# Fitting a helical minibinder to a LytR/AlgR family regulator

The target was a response regulator transcription factor of the LytR/AlgR family from Chitinophagaceae, or possibly one domain of it. Its binding site lay across beta strands and adjoining loops, where methionine, leucine and aromatic side chains sat among charged and polar ones.

Target sequence: MMIPFFVWKSKQLLPVNPEDVLFLRAMGNYTEVVLRNYKLFMVRSTLLNALKKLPPELFIKTHRGWAVSILHIVNVEKDTVKVGKTAIPISRKLYKTVLGQLNVIE

Starting binder, 73 residues: MRKEELYKIAKRIGEEFKKENGSDDLLNSFMVRRFYKRAMKVFKEIVSDSDKELLEEFEDAVFEVIEEFRESQ

Modelled complex:
Amino acid sequence: MMIPFFVWKSKQLLPVNPEDVLFLRAMGNYTEVVLRNYKLFMVRSTLLNALKKLPPELFIKTHRGWAVSILHIVNVEKDTVKVGKTAIPISRKLYKTVLGQLNVIE
Amino acid sequence: MRKEELYKIAKRIGEEFKKENGSDDLLNSFMVRRFYKRAMKVFKEIVSDSDKELLEEFEDAVFEVIEEFRESQ
Repeated sequence: MMIPFFVWKSKQLLPVNPEDVLFLRAMGNYTEVVLRNYKLFMVRSTLLNALKKLPPELFIKTHRGWAVSILHIVNVEKDTVKVGKTAIPISRKLYKTVLGQLNVIE
Repeated sequence: MRKEELYKIAKRIGEEFKKENGSDDLLNSFMVRRFYKRAMKVFKEIVSDSDKELLEEFEDAVFEVIEEFRESQ
């Protein structure tokens, strides 16, 4: 059972199920949290700090400015991961680390 | 530069952006990023020697404007 995390929206704290998150994207001192229904939240947090509030086994940082949910990966290629309908970059530096965080049967 | 001036600048940029795009485009991730990038470009043109605190205050103003537009939808 996953513990929800909370985000501020206007003057309310709203619970979010980590299983509903597709990916996170950094924008300056804010992080965009995109859900599988493509609803989004802008949170005042760095990507790294936001990830600390999420289950580490479910979220993979693929790029300096991106992290994805393992639950919603459609496929992984050399320089991209497709999550839902969105293609997300994988930096060259992080490629092997990303593969190591996946449960690859070989 | 004061926070109210930064907010007014961000608000004006957002209104111009909304008119150019014609609808509730600030509701999706793509348009949020386009607005953010335009706002940061304008900020650099206004302040040649920016510091971290002023940049953070302007970013807060930008995201406040984004939330206002999303709430008005």

All structures and binding outcomes described here came from computer models of the interface, and none was measured.

At the start, the binder's helix 2 lay against target Arg25, Met27 and Glu32, while helix 3 ran past target Asn29, Tyr30, Arg44, Met42 and Leu40. In each step, a script made one or two substitutions in the template, meaning the best design up to that point.

## The two helices against the strands

Step 1 made R70Y, and predicted binding was reduced. In helix 3, binder Arg70 had rested on target Leu40 and hydrogen bonded to its backbone, although it sat near the similarly charged Lys9. Tyrosine removed that charge and lay against target Lys39 and Leu40, but gave up the hydrogen bond. A bulky, rigid ring may have suited this edge of the site poorly.

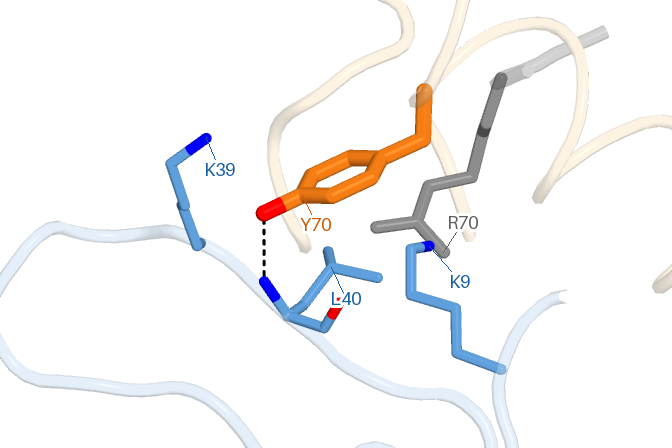
R70Y beside target Lys9, Lys39 and Leu40, with the old side chain in gray, the new one in orange and target residues in blue. These views use one predicted model apiece and draw its polar contacts as dashes; the text follows the consensus of the predictions, so the two can differ.

Step 2 combined R33P and E67H, which the calculation strongly disfavored. Binder Arg33 had leaned on target Arg25 and Met27, while binder Glu67 had only grazed Lys9 and Met42. The variant could not be placed reliably on the target, so its contacts were unknown. Proline lacks the backbone NH that a helix uses for hydrogen bonding, making damage to helix 2 plausible, but neither substitution was tested alone.

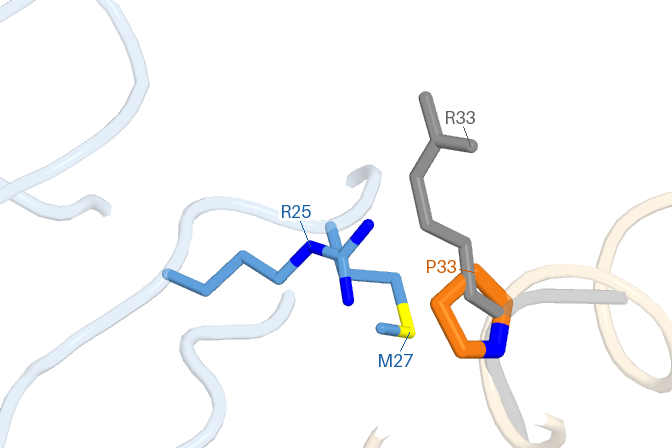
R33P with target Arg25 and Met27.

In step 3, S29V was predicted to be deleterious. The hydroxyl of binder Ser29, in helix 2, had hydrogen bonded to target Glu32. Valine has no such group and settled against target Leu40 instead. Binder Glu59 gained a hydrogen bond to target Asn29 elsewhere, but the new contacts apparently did not make up for losing a polar partner at position 29.

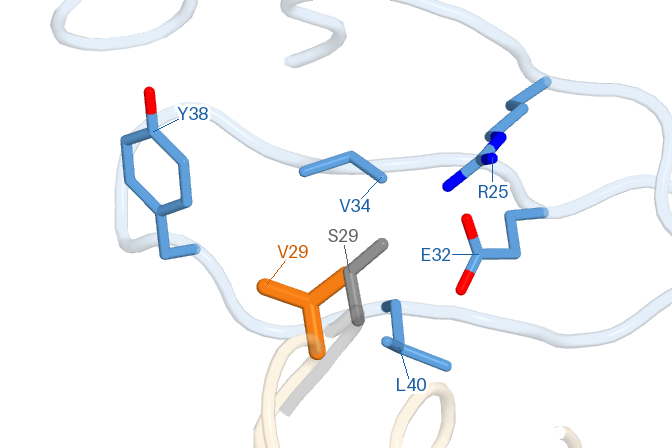
S29V among target Arg25, Glu32, Val34, Tyr38 and Leu40.

Step 4 paired L27T with S29E and left predicted binding unchanged. Binder position 27, in a loop, only brushed target Leu40 with either side chain. Binder Glu29 exchanged the serine's hydrogen bond for a salt bridge to target Arg25 and contact with Leu40 and Glu32, while binder Arg33 gained a salt bridge to that same Glu32. Repulsion between the neighboring glutamates may have cancelled these gains. The starting design remained the template.

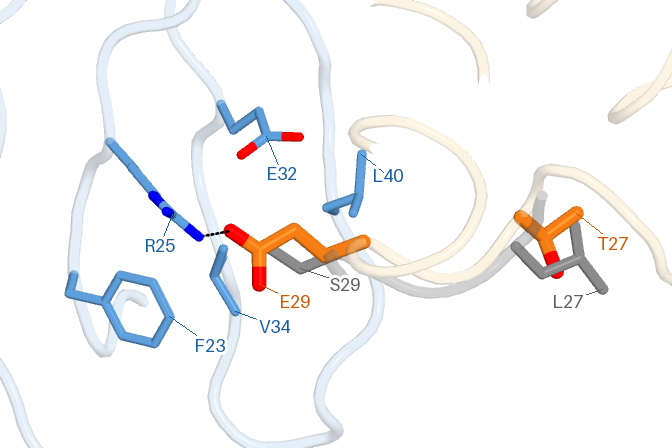
S29E and L27T with target Phe23, Arg25, Glu32, Val34 and Leu40.

## Around Arg25, Met27 and Tyr30

V32F and F63V, made together in step 5, were predicted to be neutral and were not kept. Binder Val32 had touched target Met27, whereas phenylalanine there met Leu40. In helix 3, binder Phe63 had covered target Met27, Tyr30 and Met42, and the smaller valine reached only Tyr30 and Met42. Both positions thus left Met27, a loss perhaps offset by the Leu40 contact and by new polar links from binder Arg33 to target Glu32 and binder Glu59 to target Asn29.

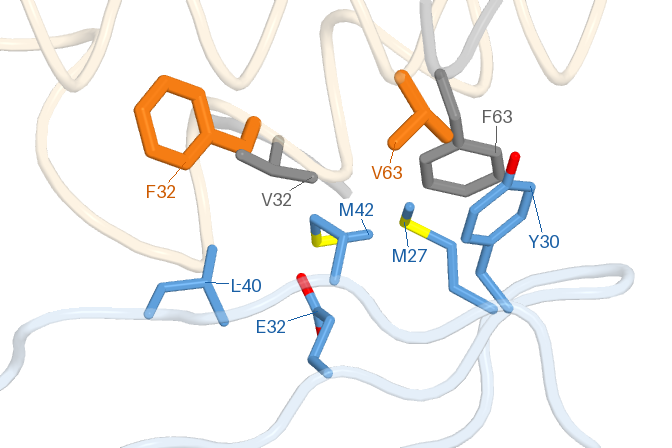
F63V and V32F with target Met27, Tyr30, Glu32, Leu40 and Met42.

Step 6 made R33H, and predicted binding improved. Binder Arg33 had lain against target Arg25 and Met27, which put like charges side by side. Histidine, usually uncharged near neutral pH, kept contact with both residues and hydrogen bonded to Arg25. The likely benefit was relief of repulsion without loss of packing. Elsewhere, binder Asp60 settled against target Tyr30, and binder Arg70 was no longer close to target Lys9. This design became the template.

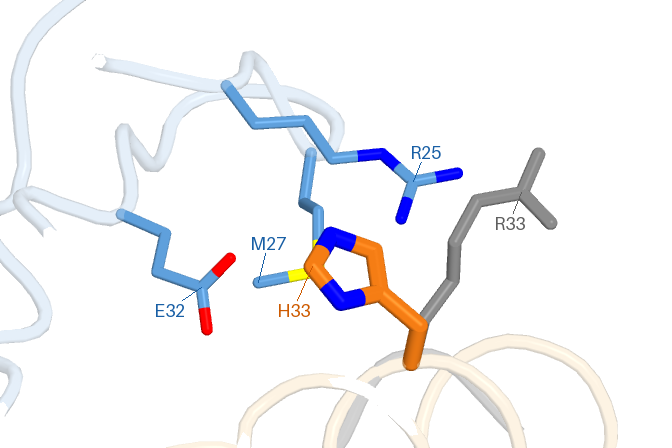
R33H with target Arg25, Met27 and Glu32.

Step 7 introduced E56D and F63V, a pair favored by the calculation. Binder Asp56 kept the hydrogen bond that the longer glutamate had made to target Asn29 in the template. Binder Val63 again held target Tyr30 and Met42 while releasing Met27. The contacts did not readily explain the gain: binder His33 lost its hydrogen bond to target Arg25, binder Tyr36 lost one to the backbone of target Gly28, and binder Lys37 came near the positive Arg25. Both substitutions were carried forward, with the credit shared.

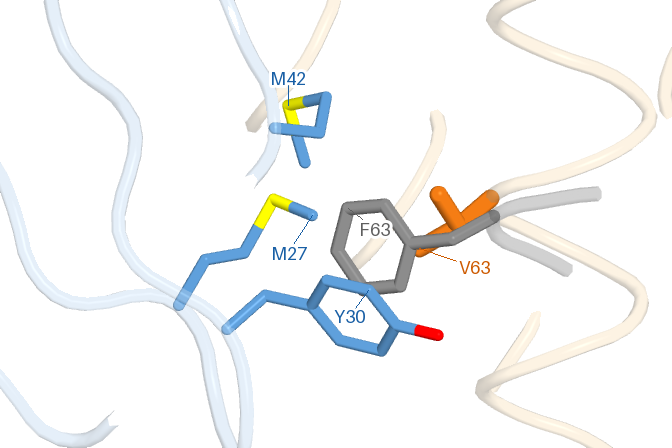
F63V with target Met27, Tyr30 and Met42.

S50A, in step 8, was expected neither to help nor to hurt. This binder loop position made no lasting contact with the target as serine or as alanine, so removing the hydroxyl probably mattered little to the interface. The template kept its serine.

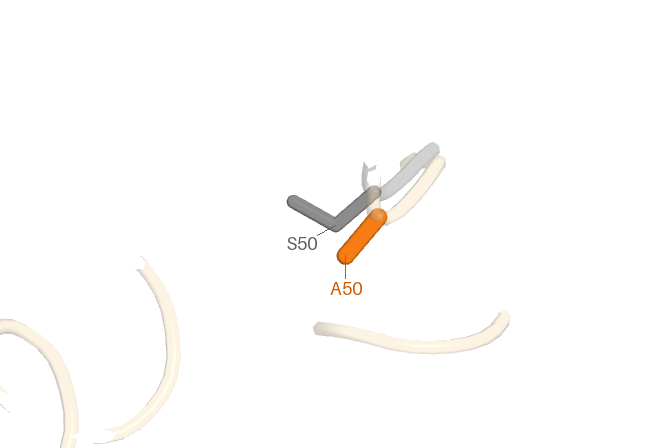
S50A in a binder loop, with no target residue near enough to be drawn.

## Polar contacts from Arg25 to the Asn29 loop

Step 9 made H33D and D60L, and predicted binding was greatly reduced. In the template, binder His33 touched target Arg25 and Met27 and now hydrogen bonded to Glu32. Aspartate formed a salt bridge with Arg25 but lost both Met27 and Glu32. In helix 3, binder Asp60 had hydrogen bonded to target Tyr30 and paired with Arg44, whereas the nonpolar leucine scarcely reached Tyr30. Binder Asp56 took over the salt bridge to target Arg44, apparently too little to repair losses on both helices.

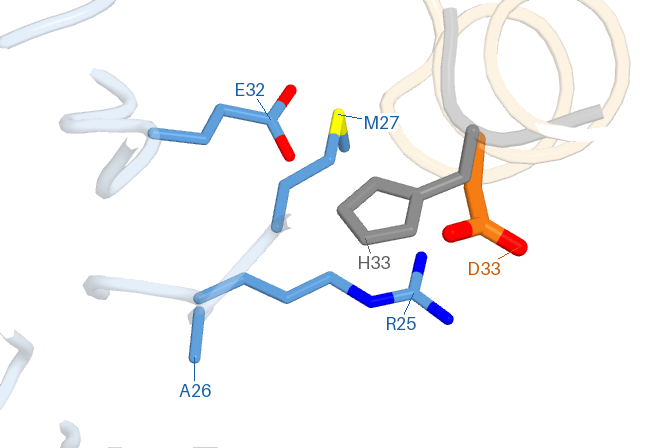
H33D with target Arg25, Ala26, Met27 and Glu32.

In step 10, H33D with E59N was predicted to be strongly deleterious. Binder Glu59 had lain along target Gly28, Asn29 and Tyr30, hydrogen bonding to both the backbone and side chain of Asn29. The binder shifted on the target, and its shorter Asn59 met Tyr30 and Met42, bonding to the methionine's backbone. Binder Asp33 paired with target Arg25 and still touched Met27, but binder Asp56 switched its hydrogen bond from target Asn29 to Tyr30, which lost its bond to binder Asp60. Letting go of the Asn29 loop probably contributed.

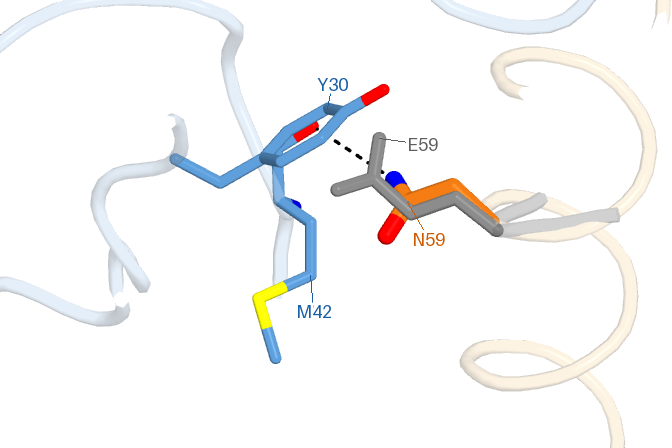
E59N with target Tyr30 and Met42, the old binder overlaid on the new pose.

Step 11 tested H33D alone, and the calculation disfavored it. Binder Asp33 again gained the salt bridge to target Arg25 at the expense of Met27 packing and the Glu32 hydrogen bond. An opposite charge looks like a natural partner for arginine, but this patch also held a glutamate and a methionine, which a neutral ring seemed to suit better. The penalty was smaller than in steps 9 and 10, suggesting that D60L and E59N had each added harm.

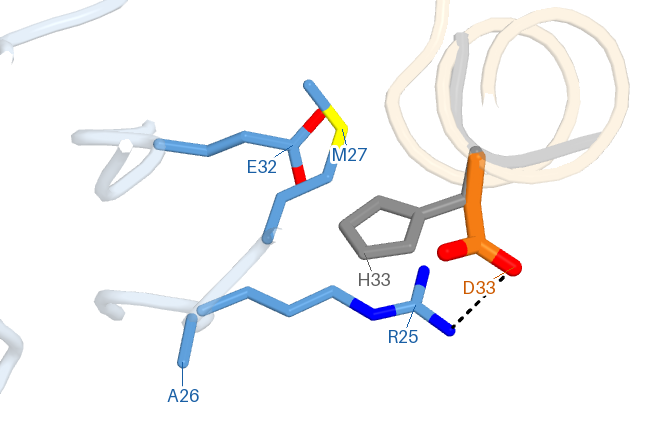
H33D beside target Arg25, Ala26, Met27 and Glu32.

Step 12 brought N28M and E59Q, which together were expected to hurt. Binder loop residue 28 stayed peripheral, skimming target Leu40 as asparagine and both Tyr38 and Leu40 as methionine. Binder Gln59 preserved the packing along target Gly28, Asn29 and Tyr30 and the bond to the Asn29 backbone, but lost the bond to its side chain. Binder Arg70 also came close to target Lys9 again.

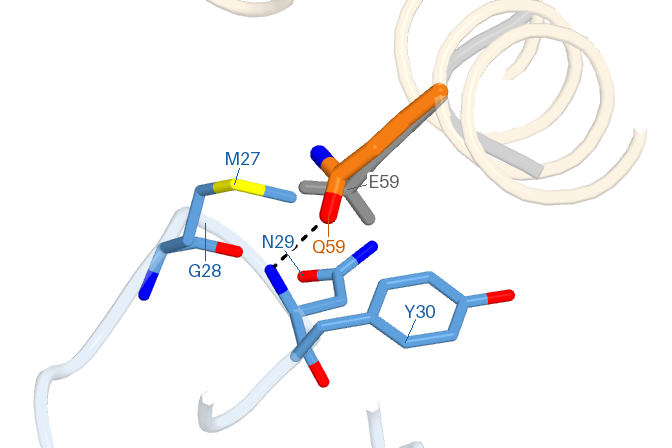
E59Q with target Met27, Gly28, Asn29 and Tyr30.

With N28M alone, in step 13, predicted binding was unchanged. Binder Met28 made no persistent target contact, and the asparagine had hardly touched Leu40, so little was at stake. This pointed to E59Q as the likely cause of the previous loss. Glutamine matches glutamate in length, so the target's Asn29 loop seemed to prefer the carboxylate itself, a strong hydrogen bond acceptor. The template remained that of step 7.

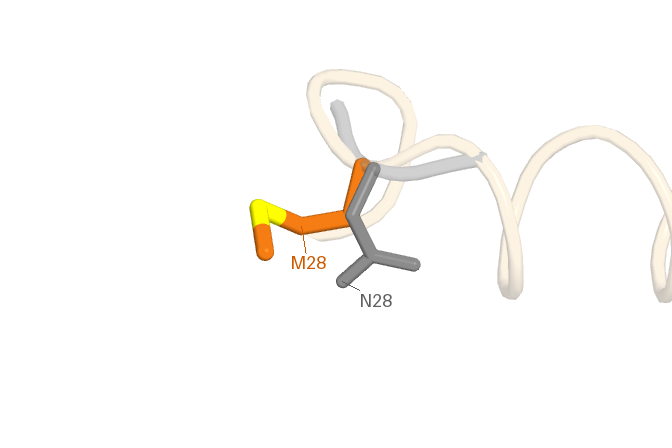
N28M in a binder loop, with no target residue close enough to be shown.

## The methionine patch and the rim of the interface

Step 14 made Y36H, which was predicted to be neutral and was not adopted. Both rings at this helix 2 position rested on target Met27, suggesting that the contact did not depend on tyrosine in particular. Other changes may have balanced out: binder His33 lost its hydrogen bond to target Glu32, while binder Glu67 gained contact with target Met42 and binder Lys37 no longer sat near target Arg25.

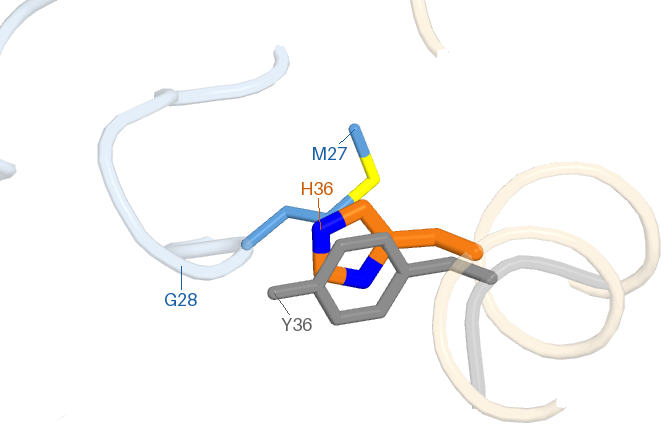
Y36H with target Met27 and Gly28.

S29K and V63W, in step 15, were strongly disfavored by the calculation. Binder Ser29 had bonded to target Glu32, and binder Val63 had fitted against target Tyr30 and Met42. No dependable arrangement of the new complex emerged. Lysine might have been repelled by target Arg25, or tryptophan might have been too large for a space that accepted valine and phenylalanine, but the effects could not be separated.

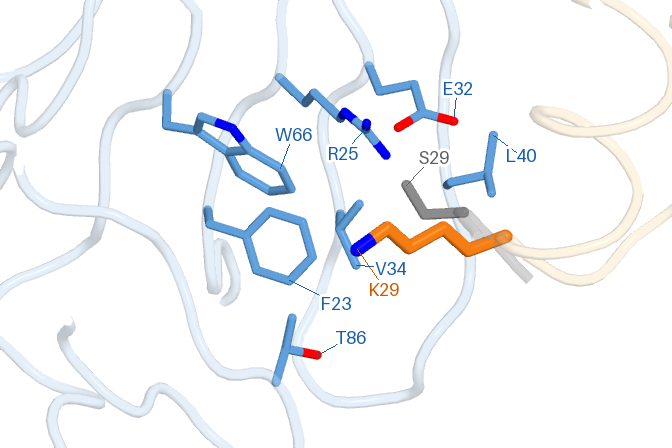
S29K with nearby target residues, including Phe23, Arg25, Glu32, Val34 and Leu40.

Step 16 combined K18L with E68D, and predicted binding improved. Neither binder position, 18 in helix 1 or 68 in helix 3, held a sustained target contact before or after. The contact gained was a hydrogen bond from binder Arg70 to the backbone of target Tyr38. An indirect effect on how the helices sat together was possible, though the contacts did not establish a cause. Both substitutions entered the template.

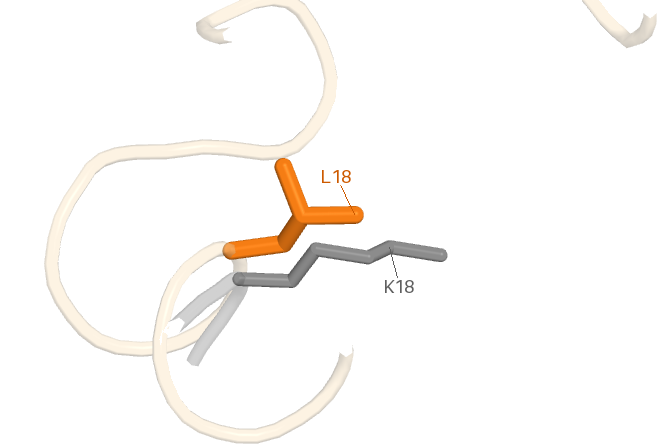
K18L in binder helix 1, with no target residue near enough to be drawn.

In step 17, F30D and R70N left predicted binding unchanged and were not retained. Binder position 30, in helix 2, had no stable target contact in either form. The short binder Asn70 lost arginine's bond to the target Tyr38 backbone and most of its contact with Leu40, and binder Ile66 came away from target Met42. The contacts did not explain why this was tolerated. It did suggest that tyrosine's penalty in step 1 involved more than a missing backbone bond.

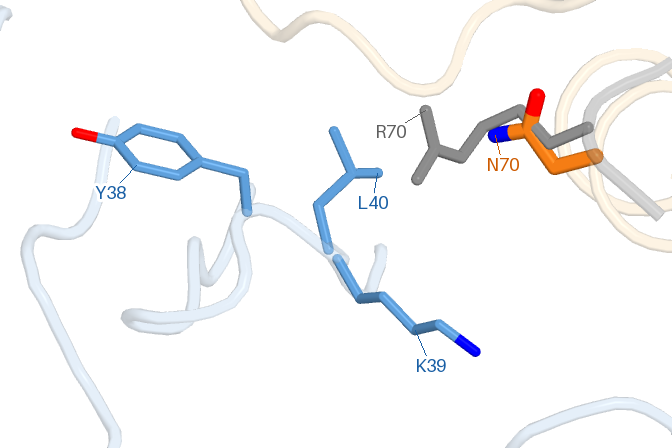
R70N with target Tyr38, Lys39 and Leu40.

Step 18 made H33I and D56Y, a pair expected to hurt considerably. Binder Ile33 lay against target Arg25, Met27 and Glu32, but could not reproduce histidine's hydrogen bond to the glutamate. Binder Tyr56 likewise touched target Asn29 without the aspartate's hydrogen bond, and binder Glu71 lost a salt bridge to target Lys9. Covering polar groups without bonding to them is often costly, and may have been so at either position.

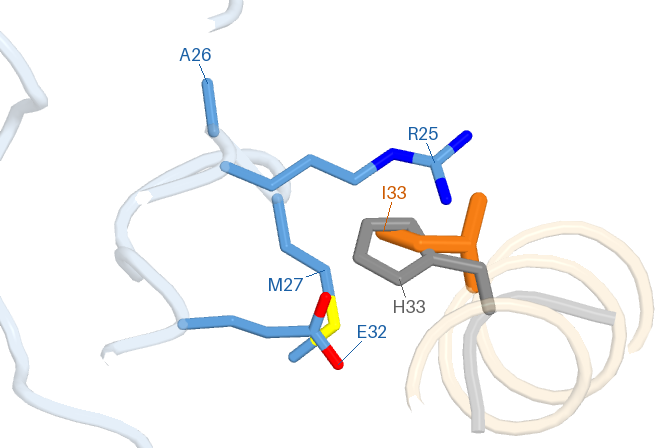
H33I with target Arg25, Ala26, Met27 and Glu32.

With Y36M and E71N in step 19, predicted binding was sharply reduced. Binder Met36 still touched target Met27, as tyrosine had. Near the end of helix 3, the shorter, uncharged Asn71 hardly reached target Lys9, with which glutamate had formed a salt bridge. Binder Ile66 also lost contact with target Met42, and binder Lys37 left the vicinity of target Arg25. The broken salt bridge was a plausible cause, although losing the ring at position 36 could also have mattered.

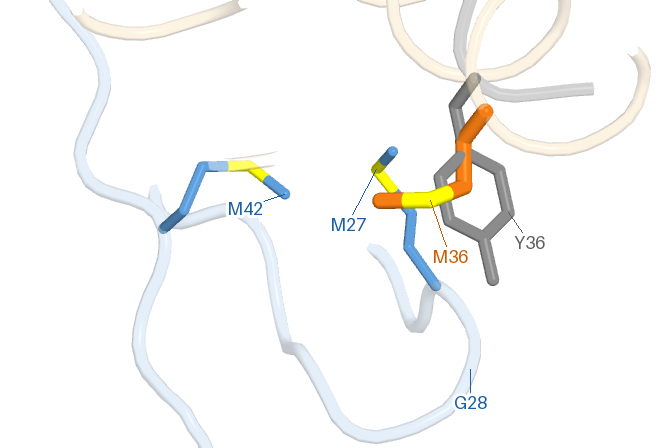
Y36M with target Met27, Gly28 and Met42.

## The interface as a whole

The best design was the template from step 16, carrying K18L, R33H, E56D, F63V and E68D. The calculation strongly favored it over the starting binder, and its interface was modelled with confidence.

Final binder: MRKEELYKIAKRIGEEFLKENGSDDLLNSFMVHRFYKRAMKVFKEIVSDSDKELLDEFEDAVVEVIEDFRESQ

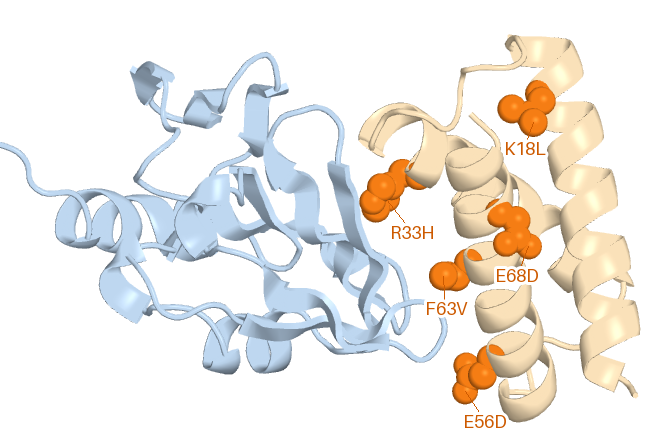
The whole final complex, with the target in pale blue, the binder in pale orange and side chains that differ from the start as orange spheres.

On binder helix 2, the predictions favored polar side chains facing the mixed charges of target Arg25 and Glu32. Histidine at 33, able both to pack and to hydrogen bond, was preferred to arginine or aspartate. Serine at 29 was preferred to valine, and either tyrosine or histidine at 36 could cover target Met27.

On helix 3, they favored acidic residues flanking a modest nonpolar contact. Binder Asp56 and Glu59 held target Asn29, binder Asp60 engaged target Tyr30 and Arg44, and binder Glu71 paired with target Lys9, with the evidence clearest for Glu59. Between them, binder Val63, Ile66 and Glu67 covered target Met42, and binder Arg70 lay on target Leu40.

The predictions argued against tyrosine at 70 and against trading hydrogen bonds for packing alone. Proline at 33, lysine at 29 and tryptophan at 63 were also suspect, though each appeared only in a pair. Overall, the modelled target preferred a binder that covered its methionines while giving the surrounding polar groups well-matched partners.